The target was the UPF0102 protein SAMN05421849_1802 from Rhodobacterales.

Target sequence: MGNEMQQTRALRGARAYHSGLAAEDSVARLYERRGYRMVARRWRSRAGEIDLVADDSDELVFVEVKKARSFAAAAERIGRRQMRRIGLAAQDYLENSGRGILTNMRFDVALVDAGGGVQLIENAFEAA

Starting nanobody, numbered sequentially like the target: EVQLVESGGGLVQAGGSLRLSCVASGITDFDGLMAWYRQPPGNERDWVATIWKGKTKYADSVKGRFTVSRDNAKNTLYLQMNSLEPEDTATYYCWDIRYFIWGQGTLVTVSS

Backbone model:
Amino acid sequence: MGNEMQQTRALRGARAYHSGLAAEDSVARLYERRGYRMVARRWRSRAGEIDLVADDSDELVFVEVKKARSFAAAAERIGRRQMRRIGLAAQDYLENSGRGILTNMRFDVALVDAGGGVQLIENAFEAA
Amino acid sequence: EVQLVESGGGLVQAGGSLRLSCVASGITDFDGLMAWYRQPPGNERDWVATIWKGKTKYADSVKGRFTVSRDNAKNTLYLQMNSLEPEDTATYYCWDIRYFIWGQGTLVTVSS
């Protein structure tokens, strides 16, 4: 009896770990393992919010984190209006963040499923 | 609908020059961050140059040889390419961050 109640509390903690904040943290750690630094998180602009901004010296990566029950469902939420909002927000970031006016940049989508799995789609908006 | 159309590509001898144009249509203003990229045959797309608010930046491989500019009255972005080398052979694309769009590309071939 006591072991099952302790495991139930641990399982609830693990599920909460995969919620919104945990998903962004998992994605950030993945980029950090790949050599990027997180230079912004949940950065707000009039055009919208940028979930993560990563930097690997000479390249900025703007990352949209998408949570869904599956990778296929998450991928279907990528649309032209979202792309426009991300582009406008990225331009605002460049203006207001103290970065030089111009750097190489990339736009990625990180898909996070219910189990906390992460799939990166680099340059996610080029094939639109 | 916003569209970007590149033109001005072609075959040129090494040491020659070309001027690429990127005409934007369906745009209500022409003042956002824009860039030129290129994709060499069989390779990934590489950044070439960016222009925004009168400021420019270039990839090291083209610095001093290429000049990006824009004519807001004509909704046109330009890339002046001088001292072309065979390594500059690529399809050149313009890009607009605000609309997240690319043009269809224009092929530049530099022969030795």

Every structure and binding outcome described here was computed, and none was measured.

## Step 1: I97D

Under I97D, predicted affinity for the target went down sharply. The binder's I97, in CDR3, had rested against target G87, A90, Q91 and F107, where a helix meets a strand. With aspartate there, no reliable pose emerged. Burying a charge in this largely nonpolar patch was probably too costly.

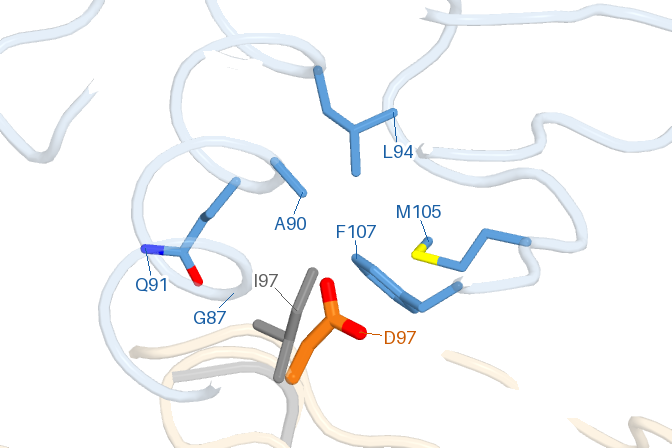
I97D laid onto the earlier design's pose near target G87, A90, Q91 and F107, with the old side chain gray, the new one orange and target residues blue. These views use one predicted model apiece and draw its polar contacts as dashes; the text follows the consensus of the predictions, so the two can differ.

## Step 2: Y58S

With Y58S, affinity was predicted to increase, and this variant became the running best. Neither tyrosine nor serine at this CDR2 position kept up any contact with the target, so the contacts did not explain the gain.

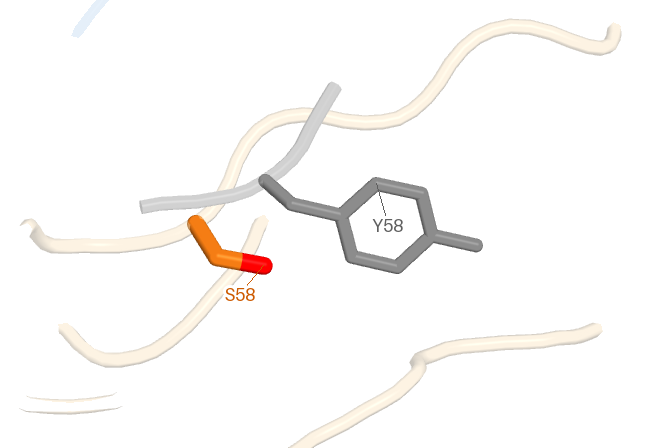
Y58S, with no target residue close enough to be drawn.

## Step 3: W52E

Grafting W52E onto the running best greatly loosened its modelled grip. The binder's W52, in CDR2, had lain across target Q91, L94, E95 and I101, and the glutamate variant could not be placed with confidence. The mutation removed a broad nonpolar surface and would have put a negative charge near the target's E95. Either could have hurt.

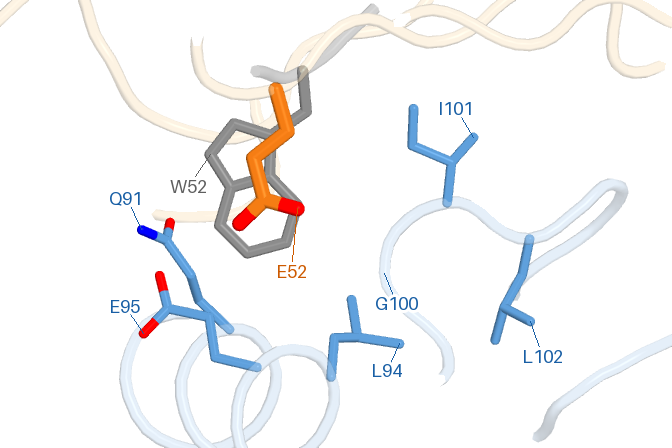
W52E beside target Q91, L94, E95 and I101.

## Step 4: L33G

Carrying L33G, the binder was predicted to bind far less readily. Its L33, in CDR1, had made a backbone hydrogen bond to target Q91 and leaned on M105. No dependable pose remained. Glycine could in principle keep a backbone bond, so the likelier problems were the missing side chain and a floppier loop.

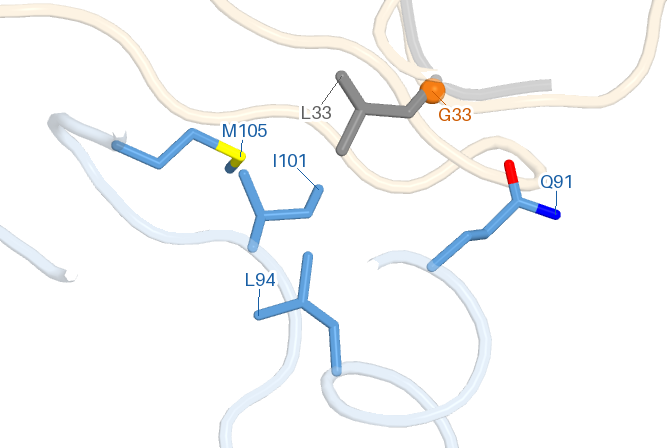
L33G near target Q91, L94 and M105.

## Step 5: W52H+K53M+W95E

The W52H+K53M+W95E variant's predicted engagement with the target faded severely, and its pose was uncertain. In CDR2, the large W52 ring shrank, and K53 gave up the charge behind its salt bridge to target E95. In CDR3, an acid replaced the tryptophan that had covered target M105 and F107. Each was a plausible liability, but their effects could not be separated.

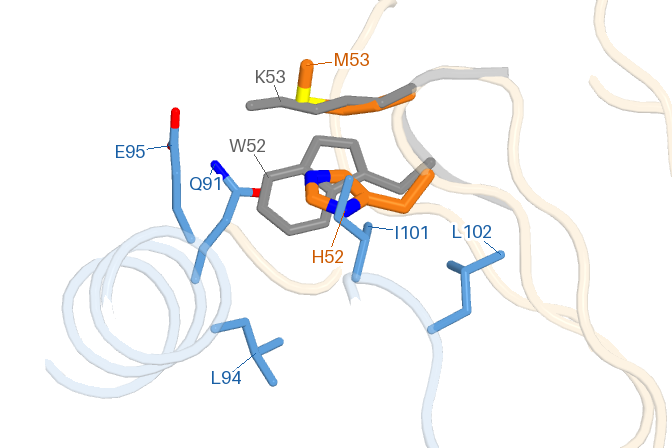
W52H and K53M laid onto the earlier design's pose, near target Q91, L94, E95 and I101.

## Step 6: W52L

Under W52L, computed affinity went up, giving a new running best that also retained Y58S. Leucine kept tryptophan's contacts with target Q91 and E95, and traded L94 and I101 for L102. Elsewhere, the binder's L33 settled against target Q91, and its framework W47 reached T103. So the big ring was dispensable, and a smaller nonpolar side chain may have let the neighbouring residues sit closer.

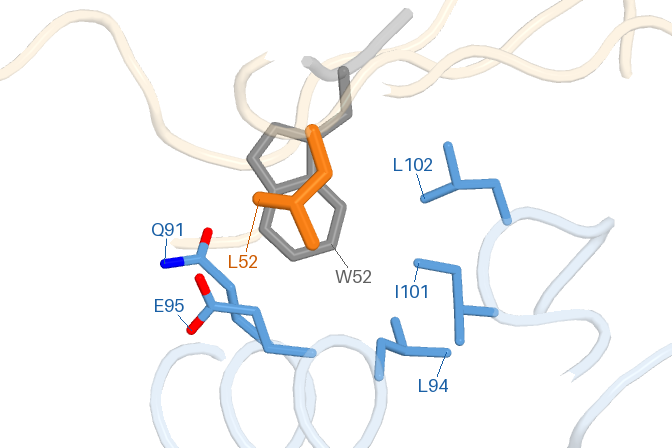
W52L among target Q91, L94, E95, I101 and L102.

## Step 7: G32S+T50K+F100Y

With G32S+T50K+F100Y, affinity was expected to decrease steeply. In CDR1, serine only grazed target Q91, as glycine had. In CDR2, K50 exchanged threonine's contact with target L102 for a hydrogen bond to the T103 backbone. In CDR3, Y100 kept target F107 and F125 and reached E126, but left M83 and G87.

The binder's W47 also came away from target T103 and N104. Both ends of the interface had been disturbed, and no single mutation could be blamed.

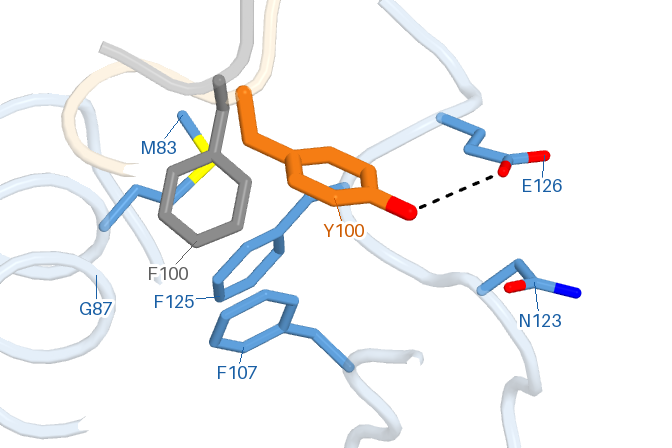
F100Y near target M83, G87, F107, F125 and E126.

## Step 8: I51L+L52I+I97M

Adding I51L+L52I+I97M to the running best weakened its predicted grip drastically, leaving no trustworthy pose. The binder's I51 had only brushed target L102, but L52 and I97 had both been well embedded, on either side of target Q91. All the replacements were nonpolar, which suggested that shape mattered as well as greasiness, although the culprit stayed unknown.

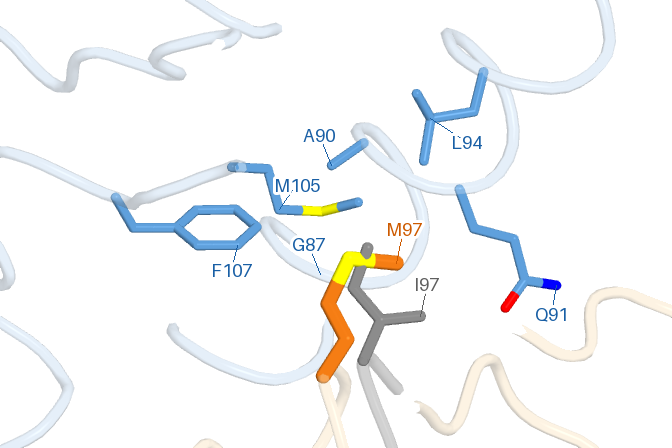
I97M near target G87, A90, Q91 and F107.

## Step 9: L33Q

Bearing L33Q, the binder was predicted to bind much less readily. The binder's leucine had touched target Q91 and M105 while its backbone bonded to Q91, and the glutamine variant found no convincing pose. Glutamine has bulk that glycine lacks, so the two results together pointed to a need for nonpolar bulk here.

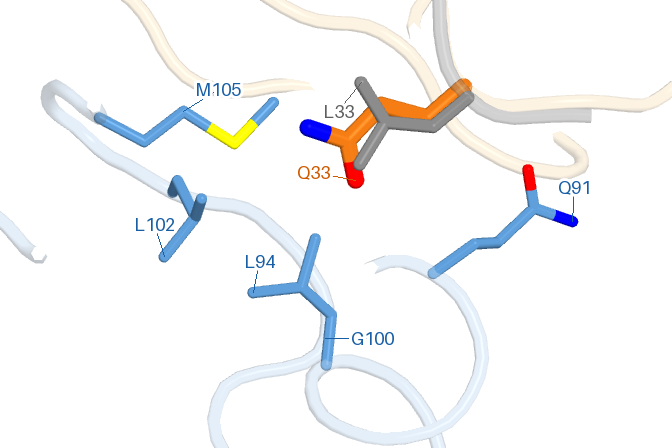
L33Q near target Q91, L94 and M105.

## Step 10: I97L

The I97L variant's modelled engagement remained about steady, and the running best stood. Leucine kept target G87, Q91 and F107 and swapped A90 for M105, while the binder's L33 lost its side-chain contact with Q91. This patch apparently accepted either branching pattern in a nonpolar residue of this size.

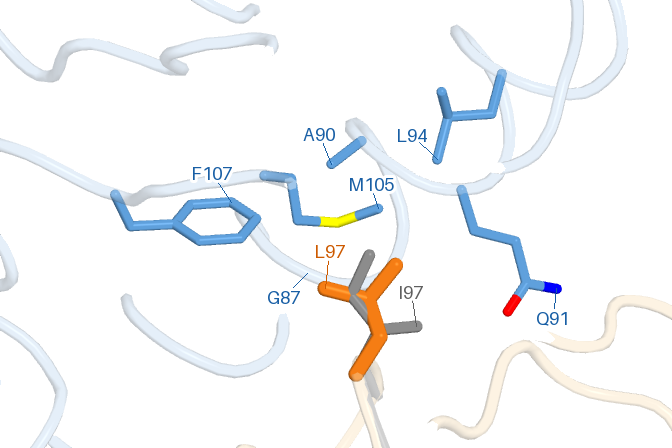
I97L among target G87, A90, Q91, M105 and F107.

## Step 11: R98V

Under R98V, predicted affinity held roughly steady, and the mutation was not kept at this step. The binder's R98, in CDR3, had lain along target L88 and Q91 without forming a salt bridge, and valine retained only L88. Small shifts elsewhere included a new hydrogen bond from binder W47 to the target T103 backbone and the loss of binder K57's contact with L102. Arginine's charge seemed to contribute little.

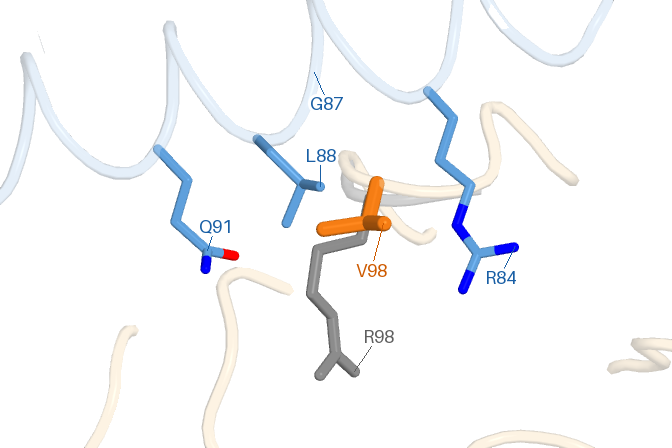
R98V beside target R84, L88 and Q91.

## Step 12: T50R

With T50R, affinity was predicted to fall a long way. The binder's threonine had sat against target L102, whereas arginine touched I101 and bonded to the backbones of I101 and T103. Meanwhile, binder W47 lost target T103, L33 lost its side-chain contact with Q91, and I97 lost A90.

New hydrogen bonds were thus no guarantee of improvement. A long, charged side chain probably crowded this target loop, a reading consistent with the lysine in step 7.

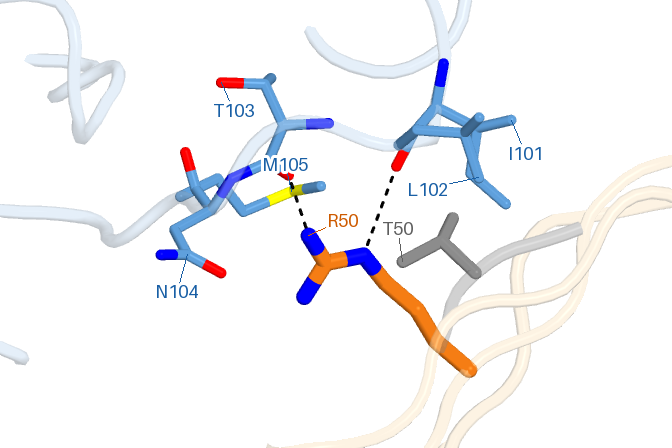
T50R beside target I101, L102 and T103.

## Step 13: L52M

Introducing L52M into the running best loosened its computed grip. Of the binder leucine's partners, target Q91, E95 and L102, methionine held on to E95 alone. Nonpolar character was evidently not enough, and leucine's compact fork probably spanned the gap between the target's helix and loop better than a flexible, unbranched chain.

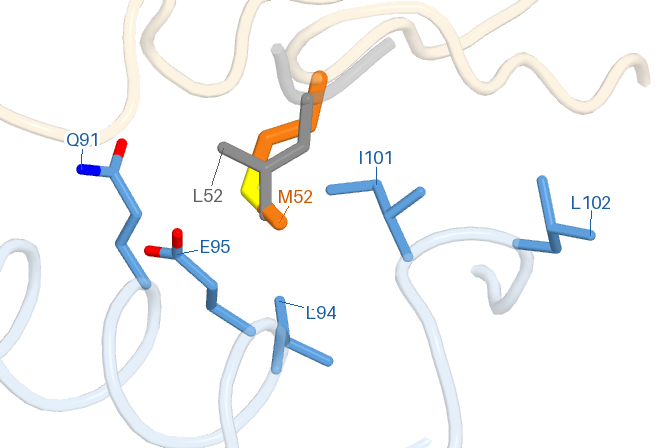
L52M near target Q91, E95 and L102.

## Step 14: F100L

Given F100L, the binder was expected to bind less readily. Leucine reached the same target residues as phenylalanine: M83, G87, F107 and F125. The binder even gained a hydrogen bond from Y99 to target R84 and a contact from framework W102 to target E126. The list of partners therefore did not explain the decline, though a flat ring may have filled this aromatic pocket more fully.

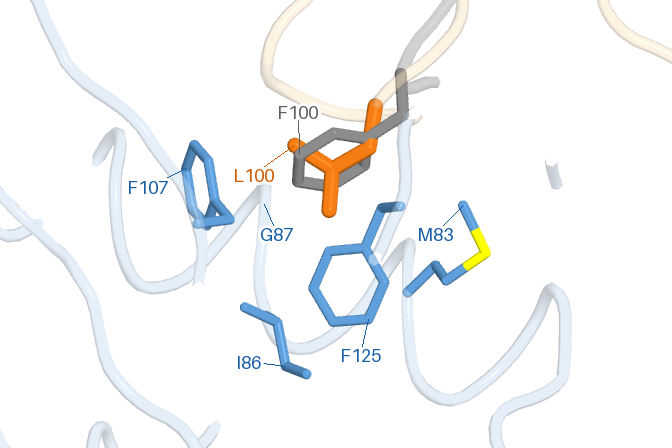
F100L among target M83, G87, F107 and F125.

## Step 15: K53Q

The K53Q variant's predicted engagement faded. The binder's lysine had lain against target E95 and formed a salt bridge with it, while glutamine offered only a neutral hydrogen bond. A new bond between binder Y99 and target R84 did not make up the difference. The charge pairing itself appeared to matter.

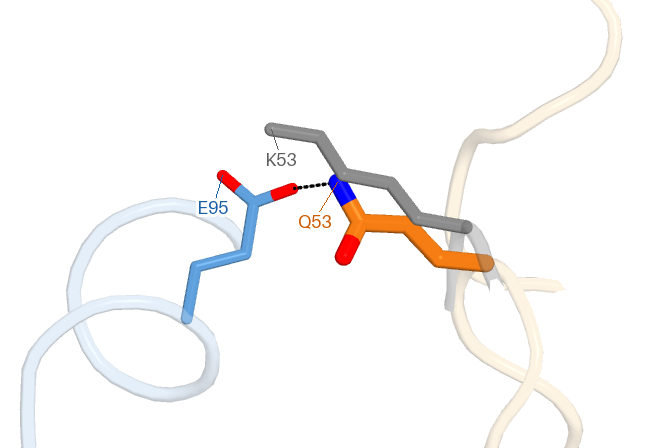
K53Q beside target E95.

## Step 16: I97W

Under I97W, modelled affinity went down heavily. Tryptophan touched the target's strand residues M105 and F107 but lost isoleucine's hold on the helix at G87, A90 and Q91. Despite some new contacts elsewhere, binder W47, K57 and W95 parted from target N104, L102 and M105, respectively. The ring was probably too large for the site and shifted the binder around it.

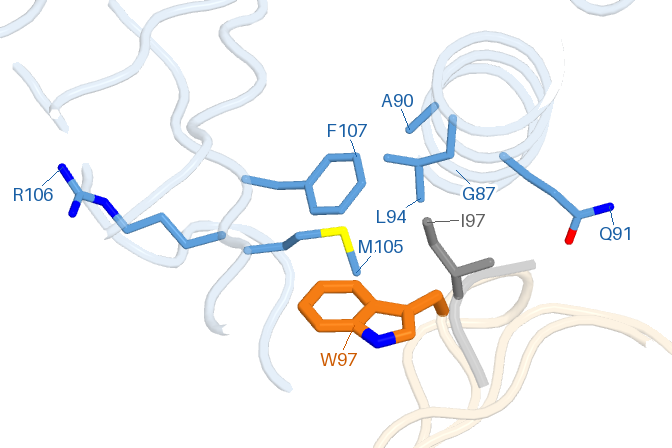
I97W near target G87, A90, Q91, M105 and F107.

## Step 17: L33I

With L33I, affinity was predicted to decrease. The binder's isoleucine preserved the backbone bond and side-chain contact with target Q91, but touched L94 in place of M105. Binder L52 also lost Q91, and I97 lost G87. Branching closer to the backbone seemed to fit less well, though it cost less than glycine or glutamine had.

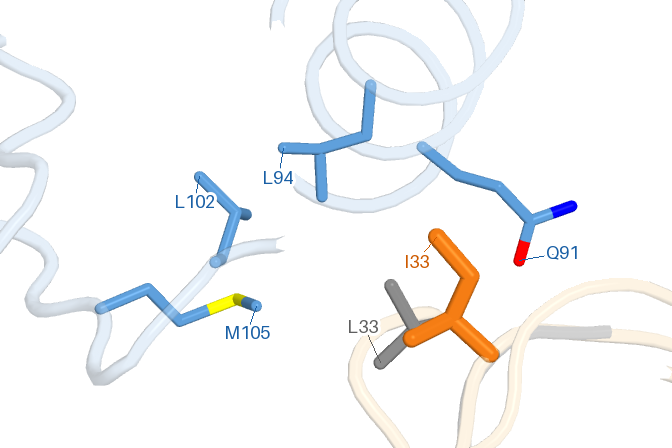
L33I near target Q91, L94 and M105.

## Step 18: K57N+I97L+R98V

Grafting K57N+I97L+R98V onto the running best improved its predicted grip, and all three mutations were carried forward. In CDR2, N57 kept lysine's contact with target L102 and added a hydrogen bond to its backbone. L97 again traded target A90 for M105, and V98 touched R84 and L88 while leaving Q91. Binder W47 gained target L102 and binder W102 gained E126, although W95 lost F107 and L33 lost its side-chain contact with Q91.

I97L and R98V had each been about neutral alone, which made K57N a tempting explanation. It was never tried by itself, however, so the gain could only be assigned to the combination.

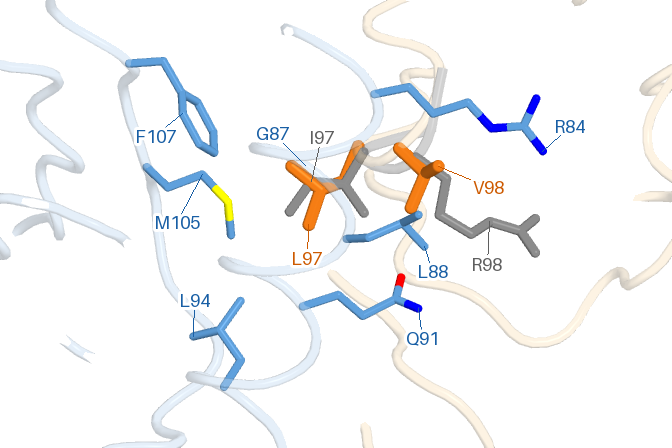
I97L and R98V near target R84, G87, L88, Q91, M105 and F107.

## Step 19: Y99R

Carrying Y99R, the binder was predicted to bind about as before, so the running best stayed. Its Y99, in CDR3, had rested on target R84 and hydrogen-bonded to it. Arginine instead made a backbone hydrogen bond to target R80 and brought its positive charge close to R84. That bond may have offset the repulsion, or this position may simply have been forgiving.

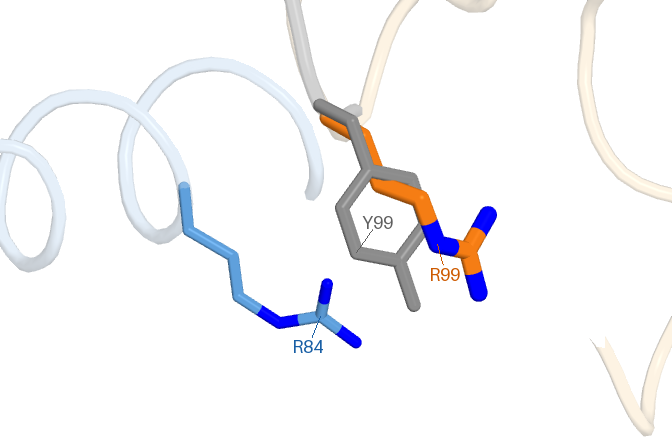
Y99R beside target R84.

## What the target wanted

The best design overall came from step 18 and carried W52L+K57N+Y58S+I97L+R98V. It had a confidently modelled interface and was predicted to bind far better than the starting nanobody.

Final sequence: EVQLVESGGGLVQAGGSLRLSCVASGITDFDGLMAWYRQPPGNERDWVATILKGKTNSADSVKGRFTVSRDNAKNTLYLQMNSLEPEDTATYYCWDLVYFIWGQGTLVTVSS

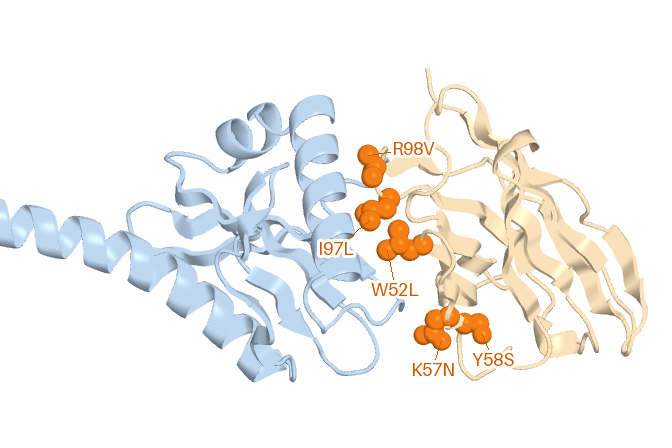
The whole final complex, with the target pale blue, the binder pale orange and side chains that differ from the start as orange spheres.

The predictions favored closely fitted nonpolar side chains between the target's helix, at M83 to E95, and its neighbouring loop and strand, at I101 to F107. On the binder, that meant leucine at 33 against target M105, with its backbone bonded to Q91, and leucine at 52 spanning Q91, E95 and L102. Position 97 suited leucine or isoleucine over target G87 and F107, and position 100 preferred phenylalanine among M83, F107 and F125.

Around that core, they favored the binder's K53 paired with target E95, the small T50 beside L102, and S58 for reasons the contacts left open. N57 was favored in company with L97 and V98, while positions 98 and 99 each tolerated a very different residue. Binder W95 lay on target M105, and the framework contributed W47 along L102 to N104, Y37 bonded to N104, and R45 and W102 at E126, though none of these was tested alone.

The changes to avoid, on these predictions, were acids at binder positions 52 and 97, glycine or glutamine at 33, a long basic residue at 50, tryptophan at 97 and loss of the charge at 53. Even conservative swaps at 33, 52 and 100 carried a predicted cost, so a snug fit appeared to count for more than extra hydrogen bonds.